Substitutions in a nanobody against an Apple domain of factor XI

The target is an Apple domain of human coagulation factor XI: CHSSFYHDTDFLGEELDIVAAKSHEACQKLCTNAVRCQFFTYTPAQASCNEGKGKCYLKLSSNGSPTKILHGRGGISGYTLRLC

The starting binder is a 125-residue nanobody: EVQLVESGGGLVQPGGSLRLSCAASGFKVSDRAMSWVRQAPGKGLEWIGRIFISGRTYYNPSLKSLVTISRDNSKNTLYLQMNSLRAEDTATYYCARVSQDSFSDAGDLGAFDYWGQGTTVTVSS

The two are predicted to dock like this:
Amino acid sequence: CHSSFYHDTDFLGEELDIVAAKSHEACQKLCTNAVRCQFFTYTPAQASCNEGKGKCYLKLSSNGSPTKILHGRGGISGYTLRLC
Amino acid sequence: EVQLVESGGGLVQPGGSLRLSCAASGFKVSDRAMSWVRQAPGKGLEWIGRIFISGRTYYNPSLKSLVTISRDNSKNTLYLQMNSLRAEDTATYYCARVSQDSFSDAGDLGAFDYWGQGTTVTVSS
């Protein structure tokens, strides 16, 4: 069970959906509630005076793990809690 | 081997409707995000829309009222329904598979790993 958040980390994989979320914790909940979502990357809103919502990239792969992991782009990534 | 084959193009009258098909092989369309793109004669590529694995669709705002993307997972086929066609919709229409090795916003044309050969739609009065 992978409940940790991975800061400054992008998880790549197949695009299940991209949805708005107000936090990386909300993004993990969205992934957990989406039956096919295995992992996610959250990127915060680019402007603090905008709607304040970031992008939640919901993803999957053939084995449940990211196909590639990138660092240095400011995203926060994690896994679905559904398999816990 | 991954292949995407578009079909259903042809001559259509202004105001008419047309449904294009994209038959996929080598992968399941239900397992990948997919997109439609078009290229009018002498112009650059224009993104039409994307269907995510969830089935949710996102469209180019300038085309949103005219197009619908769907898929039939049992036939492994992606569709583009076009309505109220005008001469400016004359183009070659391509389906494309979204790459798993990049981030992409819905309108990002640089995020595809496989393309079809295209099907040509001509709208003429």
């Amino acid at each position: 069970c992978h409940s940790s958040f991975y800061h400054d980390t992008d998880f790549l994989g197949e695009e299940l959906d991209i949805v708005a979320a107000k936090s990386h914790e909300a993004c993990q909940k969205l992934c957990t509630n989406a039956v096919r979502c295995q992992f996610f990357t959250y990127t915060p809103a680019q402007a603090s005076c905008n709607e304040g919502k970031g992008k939640c990239y919901l993803k999957l792969s053939s084995n449940g793990s990211p196909t590639k992991i990138l660092h240095g782009r400011g995203g926060i990534s994690g896994y679905t809690l559904r398999l816990c | 081997e991954v292949q995407l084959v578009e079909s259903g193009g042809g001559l259509v009258q202004p105001g008419g409707s047309l449904r294009l098909s994209c038959a996929a092989s080598g992968f399941k369309v239900s397992d990948r995000a997919m997109s439609w793109v078009r290229q009018a004669p002498g112009k650059g590529l224009e993104w039409i829309g994307r269907i995510f694995i969830s089935g949710r669709t996102y469209y180019n705002p300038s085309l949103k009222s005219l197009v619908t993307i769907s898929r039939d997972n049992s036939k492994n086929t992606l569709y583009l329904q076009m309505n109220s066609l005008r001469a400016e919709d004359t183009a070659t229409y391509y389906c494309a598979r979204v790459s798993q090795d990049s981030f992409s916003d819905a309108g990002d044309l640089g995020a595809f790993d496989y393309w079809g050969q295209g099907t040509t739609v001509t709208v003429s009065s």

The site centres on the target strand from E14 to I18, which offers acidic side chains and backbone available for hydrogen bonding. The binder lays CDR2 residues F52, I53 and S54 along it, while its R32, R50 and R56 form salt bridges with target E14, E15 and D17, respectively. CDR3 covers the adjoining surface around target L12, Y57 and K59.

All structures and binding outcomes here are computed, and none has been measured. Numbering runs sequentially along each chain and follows no antibody scheme. Each candidate is built on and compared with the best design so far, called the reference.

What Q100E in CDR3 produces is essentially unaltered predicted binding, so the starting design remains the reference. Q100 lies against target G13 and E14 and shares a backbone hydrogen bond with G13. Glutamate could keep that bond, but its modelled placement is too uncertain to tell.

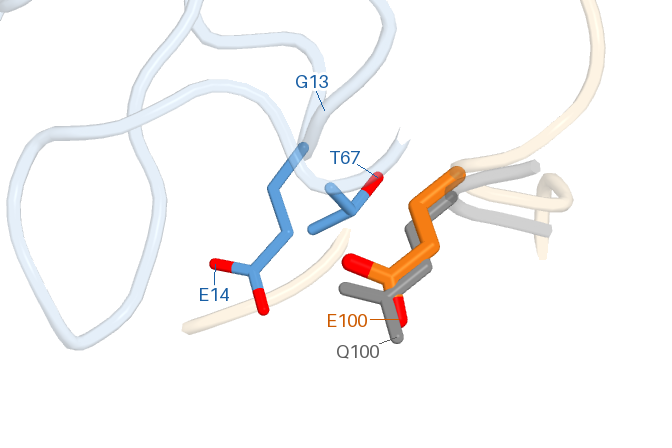
Q100E is shown with the old side chain in gray, the new one in orange, and target G13, E14 and T67 in blue. The close-ups each come from a single predicted structure, whose polar contacts are dashed; a bond that most other predictions lack is treated as absent in the text.

Under R32E and A33H in CDR1 and S104H in CDR3, predicted affinity moves downward. In the reference, R32 pairs with target E14, S104 hydrogen-bonds to target E15, and A33 just grazes that glutamate. The new complex is not reliably modelled, though an acid facing E14 is a plausible liability.

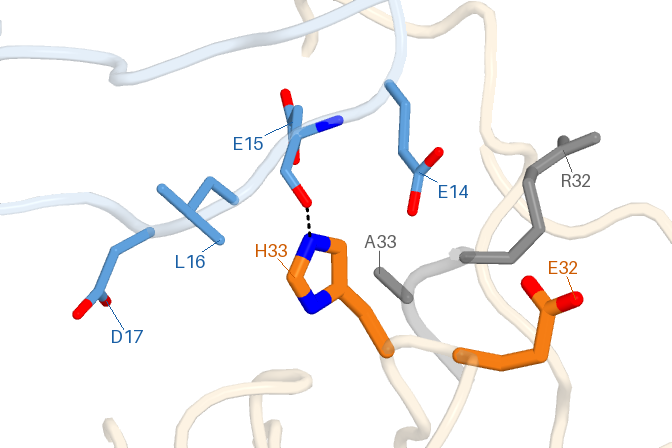
A33H and R32E are shown with target E14 through D17.

With S54W, the binder is predicted to hold the target less tightly. The small serine hydrogen-bonds to target D17 and the backbone of L16. An indole may not fit so close to the strand, although there is no dependable structure to confirm it.

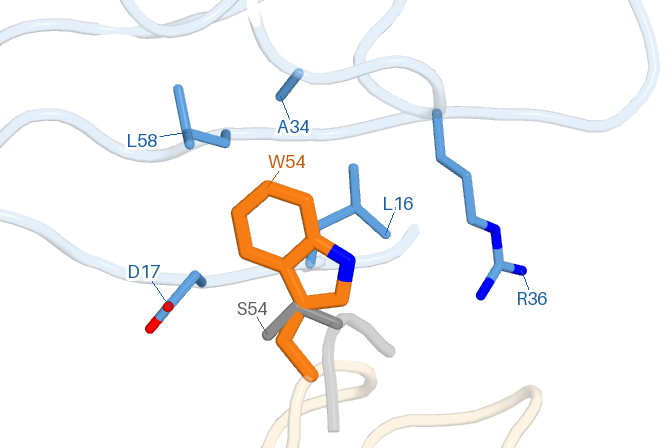
S54W is shown with target L16, D17, A34, R36 and L58.

A33H with R56N probably makes a worse binder, by the prediction. It enlarges a residue beside target E15 and removes the charge that pairs with target D17. The binder's position is uncertain, and the two effects cannot be separated.

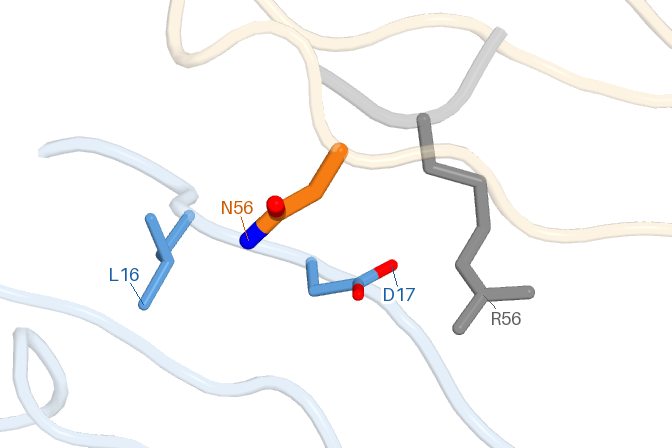
R56N is shown with target L16 and D17.

The candidate carrying Q100E, D101N and F103I far outperforms the reference in predicted binding and replaces it. E100 keeps the backbone bond to target G13 and adds a hydrogen bond to T67, despite lying near the like charge of E14. N101 also bonds to target T67, which the aspartate only brushed. Where F103 covered target D10, L12, T41, Y57 and K59, I103 rests on L70 and R73.

Nearby, binder S104 gains a backbone hydrogen bond with target Y57, binder Y58 meets target I18, and binder D105 loses its salt bridge to target K55. The gain seems to come from reseating CDR3, and no single substitution can claim it.

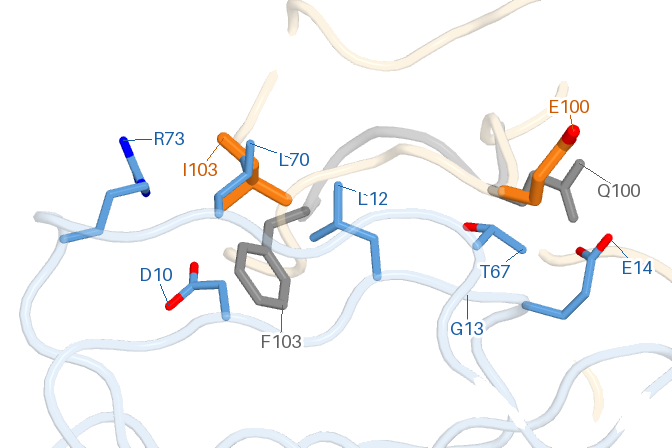
F103I and Q100E are shown with target residues including G13, E14, T67, L70 and R73.

D105M leaves predicted binding about where it was and is not kept. The aspartate scarcely reaches target Y57, whereas methionine spreads over target D10, T43, R73 and G75. Losses elsewhere, including the backbone bond between binder S104 and target Y57, may offset the extra packing.

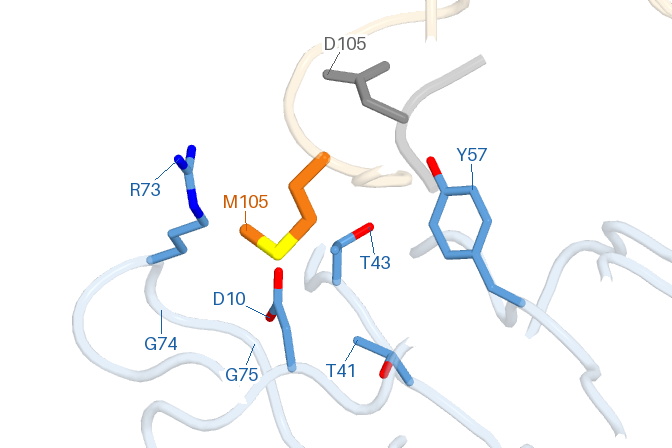
D105M is shown with target residues including D10, T43, Y57, R73 and G75.

Under Y58D, I103P and S104G, computed affinity rises, and this becomes the reference. D58 gives up the tyrosine's contact with target I18. P103 stays against target R73 and makes a backbone hydrogen bond with K59, while G104 trades the serine's bonds to target Y57 and K59 for a backbone bond with E15. Binder D105 now pairs with target R73. A rigid proline beside a flexible glycine may favor a turn that suits this surface.

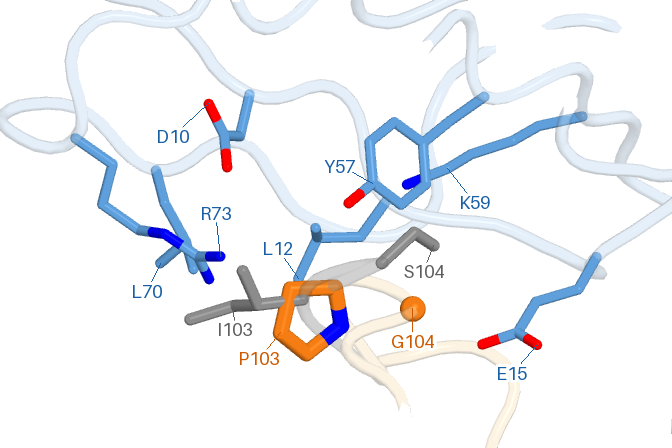
I103P and S104G are shown with target residues including E15, Y57, K59 and R73.

With R32K, R56N and P103I, the modelled binder appears to bind less tightly. K32 preserves the salt bridge to target E14, and N56 holds target D17 by a hydrogen bond instead of a charge pair. I103 touches more of the target than proline did, including D10, T41, T43 and Y57, but lacks the bond to K59. Binder E100 also loses its backbone bonds to target G13 and T67, suggesting a less well seated loop.

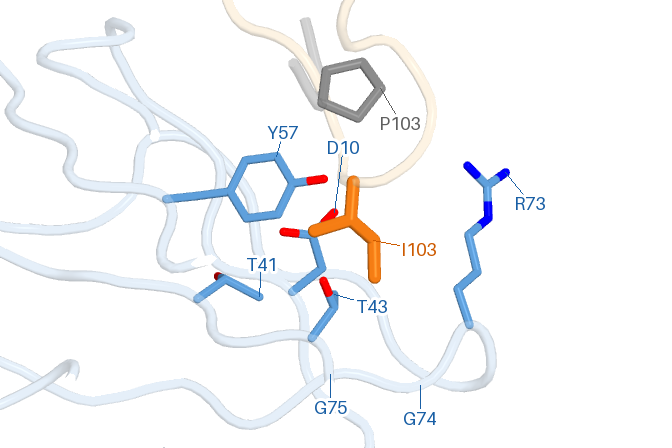
P103I is shown near target D10, T41, T43, Y57 and R73, with the old binder laid onto the new pose.

F52H, R56I and N101M together are expected to make a far worse binder. They replace a phenyl ring spanning target E15 to I18, the arginine paired with target D17, and the amide bonded to target T67. Any of these losses could matter, and no trustworthy arrangement emerges to distinguish them.

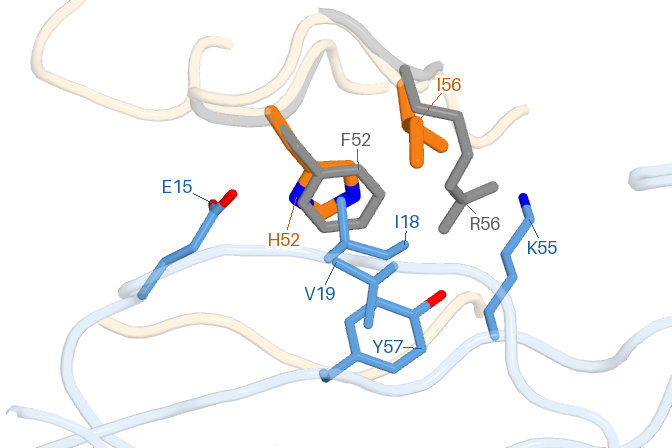
F52H and R56I are shown near target E15, I18, V19, K55 and Y57, with the old binder laid onto the new pose.

The candidate with V98L, N101Y and S102A falls far below the reference in predicted binding. L98 still contacts target E15, but Y101 and A102 exchange hydrogen bonds to target T67 and E15 for packing around L12. The salt bridge from binder R50 to target E15 disappears too. The added nonpolar contact seems a poor substitute for this polar network.

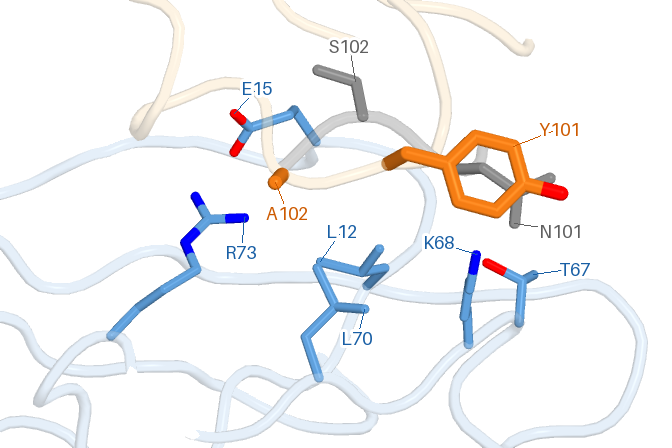
S102A and N101Y are shown with target residues including L12, E15, T67 and K68.

What I53A produces is much weaker predicted binding. Isoleucine lies across target E14, E15 and L16; alanine keeps the backbone bond to E15 but packs only against L16. Binder F52 and S102 also lose interactions with target E15, and new backbone bonds with target R36 do not compensate. As a lone substitution, this argues that hydrophobic bulk at 53 helps seat CDR2.

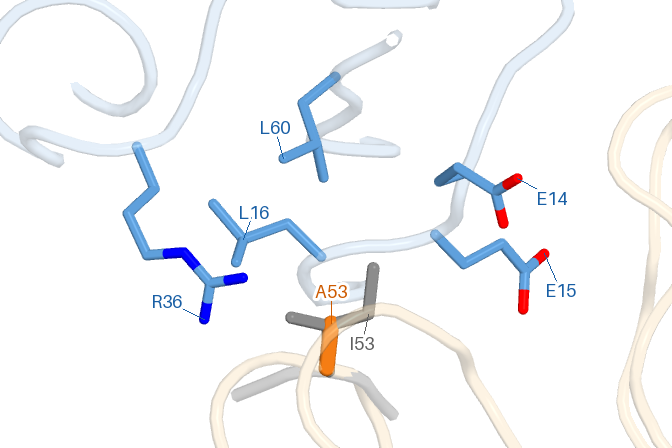
I53A is shown with target E14, E15, L16, R36 and L60.

Under R56N alone, predicted affinity moves upward, and the substitution joins the reference. Arginine formed a salt bridge with target D17 and reached the backbone of I18; asparagine simply sits against D17 and hydrogen-bonds to it. The contacts do not explain the gain, though a shorter side chain may cost less to order. The earlier losses involving R56N probably reflect its companion substitutions or a different background.

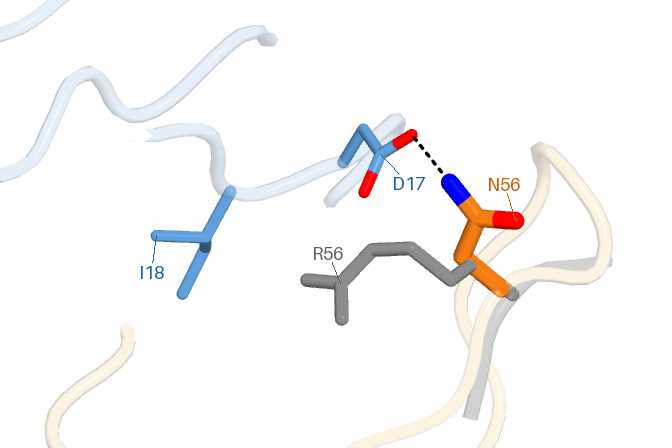
R56N is shown with target D17 and I18.

With R32N, S102Q and D105E, the binder is predicted to bind far less tightly. N32 loses the salt bridge to target E14, and Q102 only skims target L12. E105 keeps its charge but meets target Y57 instead of R73. Losing these charge pairs is a likely cause, even though binder D31 gains one with target R36.

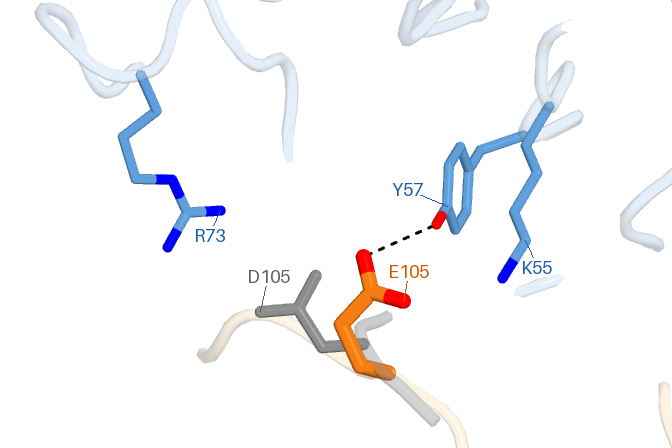
D105E is shown with target K55, Y57 and R73.

R32K, F52N and S102A give what is computed to be a much poorer binder. K32 again pairs with target E14, and position 102 makes only marginal contact before and after. N52 hydrogen-bonds to target D17 but no longer reaches I18, while binder I53 and P103 lose backbone bonds with target L16 and K59. The missing ring is a reasonable suspect, though its effect is not isolated.

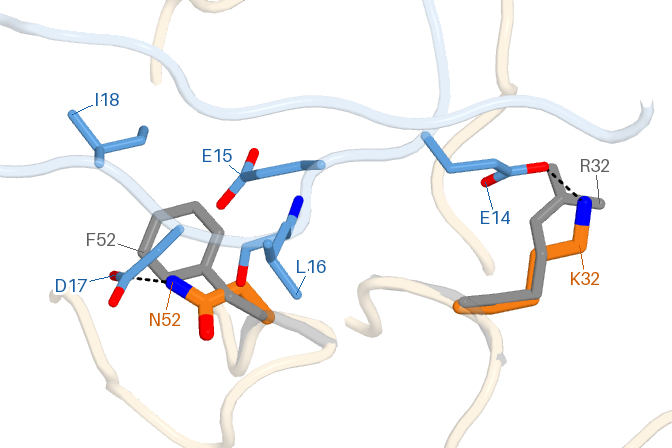
F52N and R32K are shown with target E14 through I18.

The combination of R50Y, F52L and I53V is predicted to underperform the reference by a wide margin. Y50 cannot replace the salt bridge to target E15, L52 covers only target D17 and I18, and V53 loses packing with target E14 and the backbone bond to L16. Positions 52 and 53 remain hydrophobic, so their size and shape may matter alongside the lost charge.

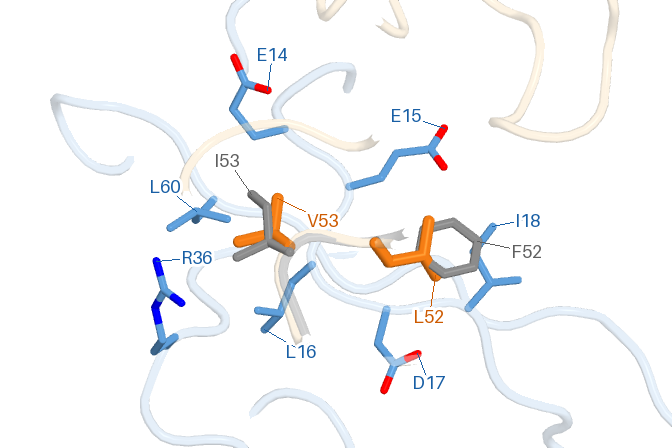
I53V and F52L are shown with target E14 through I18, R36 and L60.

D31S, N56R and A111G produce weaker predicted binding. Position 31 remains at the fringe of the interface, and 111 makes no lasting contact. R56 recovers its interactions with target D17 and I18, but binder I53 and P103 lose their backbone bonds with target L16 and K59. This fits a preference for asparagine at 56, although the other substitutions may contribute.

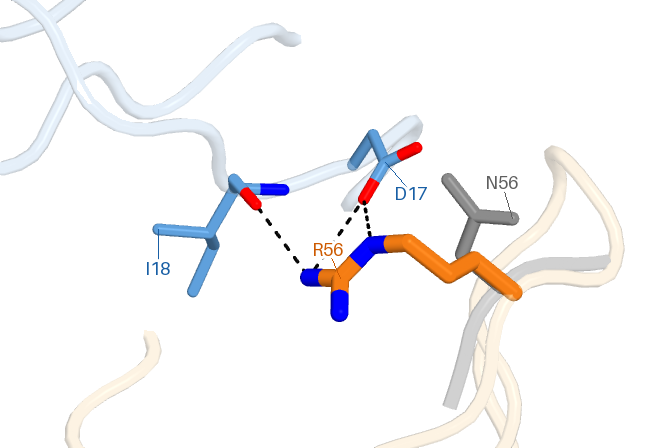
N56R is shown with target D17 and I18.

Under T57P in CDR2 and F112L in CDR3, computed affinity edges upward, and both are carried forward. Neither position steadily contacts the target before or after. The slight gain could reflect loop conformation, but the contacts offer no explanation.

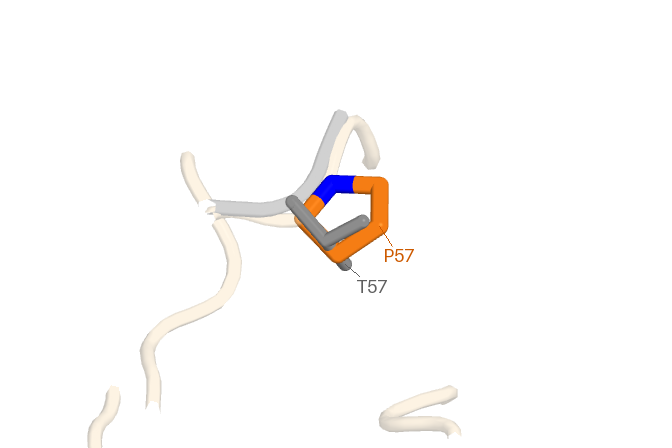
T57P is shown with no target residue close enough to draw.

With D31N and F52Y, the binder is expected to bind less tightly. N31 gains a hydrogen bond to target R36, but Y52 loses the phenylalanine's packing against target L16, and binder P103 loses its bond to target K59. The added hydroxyl may shift the ring, though D31N could share the responsibility.

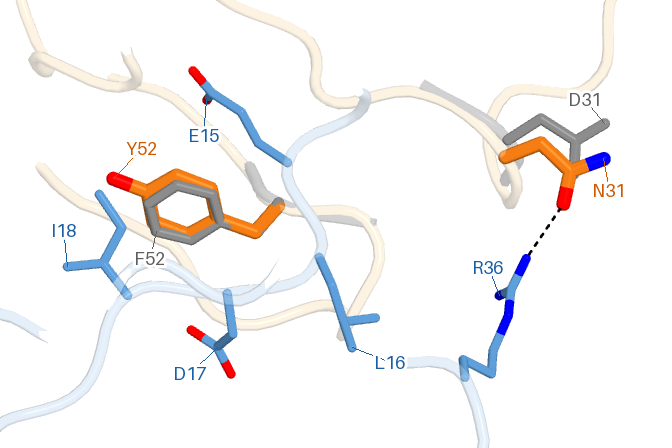
F52Y and D31N are shown with target E15 through I18 and R36.

V29F with P103I is modelled as probably a worse binder, and the reference stands. Position 29 in CDR1 has no stable target contact either way. I103 rests against target L70 and R73 but again lacks proline's backbone bond with K59, suggesting that loop geometry counts for more here than side-chain bulk.

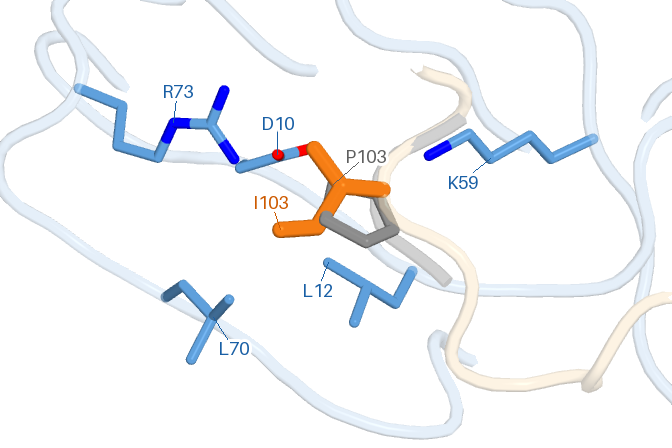
P103I is shown with target D10, L12, K59, L70 and R73.

The best design carries R56N, T57P, Y58D, Q100E, D101N, F103P, S104G and F112L. It has a confidently modelled interface and is predicted to bind far better than the starting nanobody.

Its sequence is: EVQLVESGGGLVQPGGSLRLSCAASGFKVSDRAMSWVRQAPGKGLEWIGRIFISGNPDYNPSLKSLVTISRDNSKNTLYLQMNSLRAEDTATYYCARVSENSPGDAGDLGALDYWGQGTTVTVSS

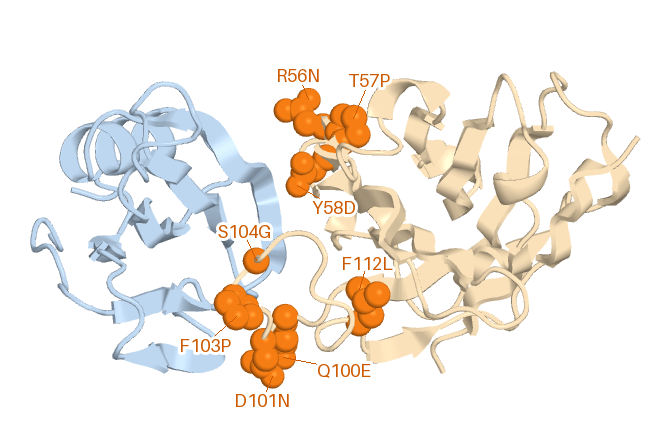
The whole final complex is shown with the target in pale blue, the binder in pale orange, and side chains that differ from the start as orange spheres.

The predictions favor a binder that pairs its CDR2 backbone with the target's E14 to I18 strand and covers it with well-fitted hydrophobic side chains: phenylalanine at 52 and isoleucine at 53, followed by a small polar serine at 54. They favor positive charges at binder 32 and 50 opposite target E14 and E15, while target D17 is better served by a neutral asparagine at 56. In CDR3, they favor E100 and N101 bonding to target G13 and T67, S102 near target E15, a proline and glycine at 103 and 104 beside target K59, and D105 paired with target R73, although these preferences come from grouped substitutions.

The same predictions argue against shrinking I53 or putting tryptophan at 54 and, less directly, against replacing F52 or removing the charges at 32 and 50. They give little reason to add CDR3 packing at the expense of the hydrogen bonds that seat the loop.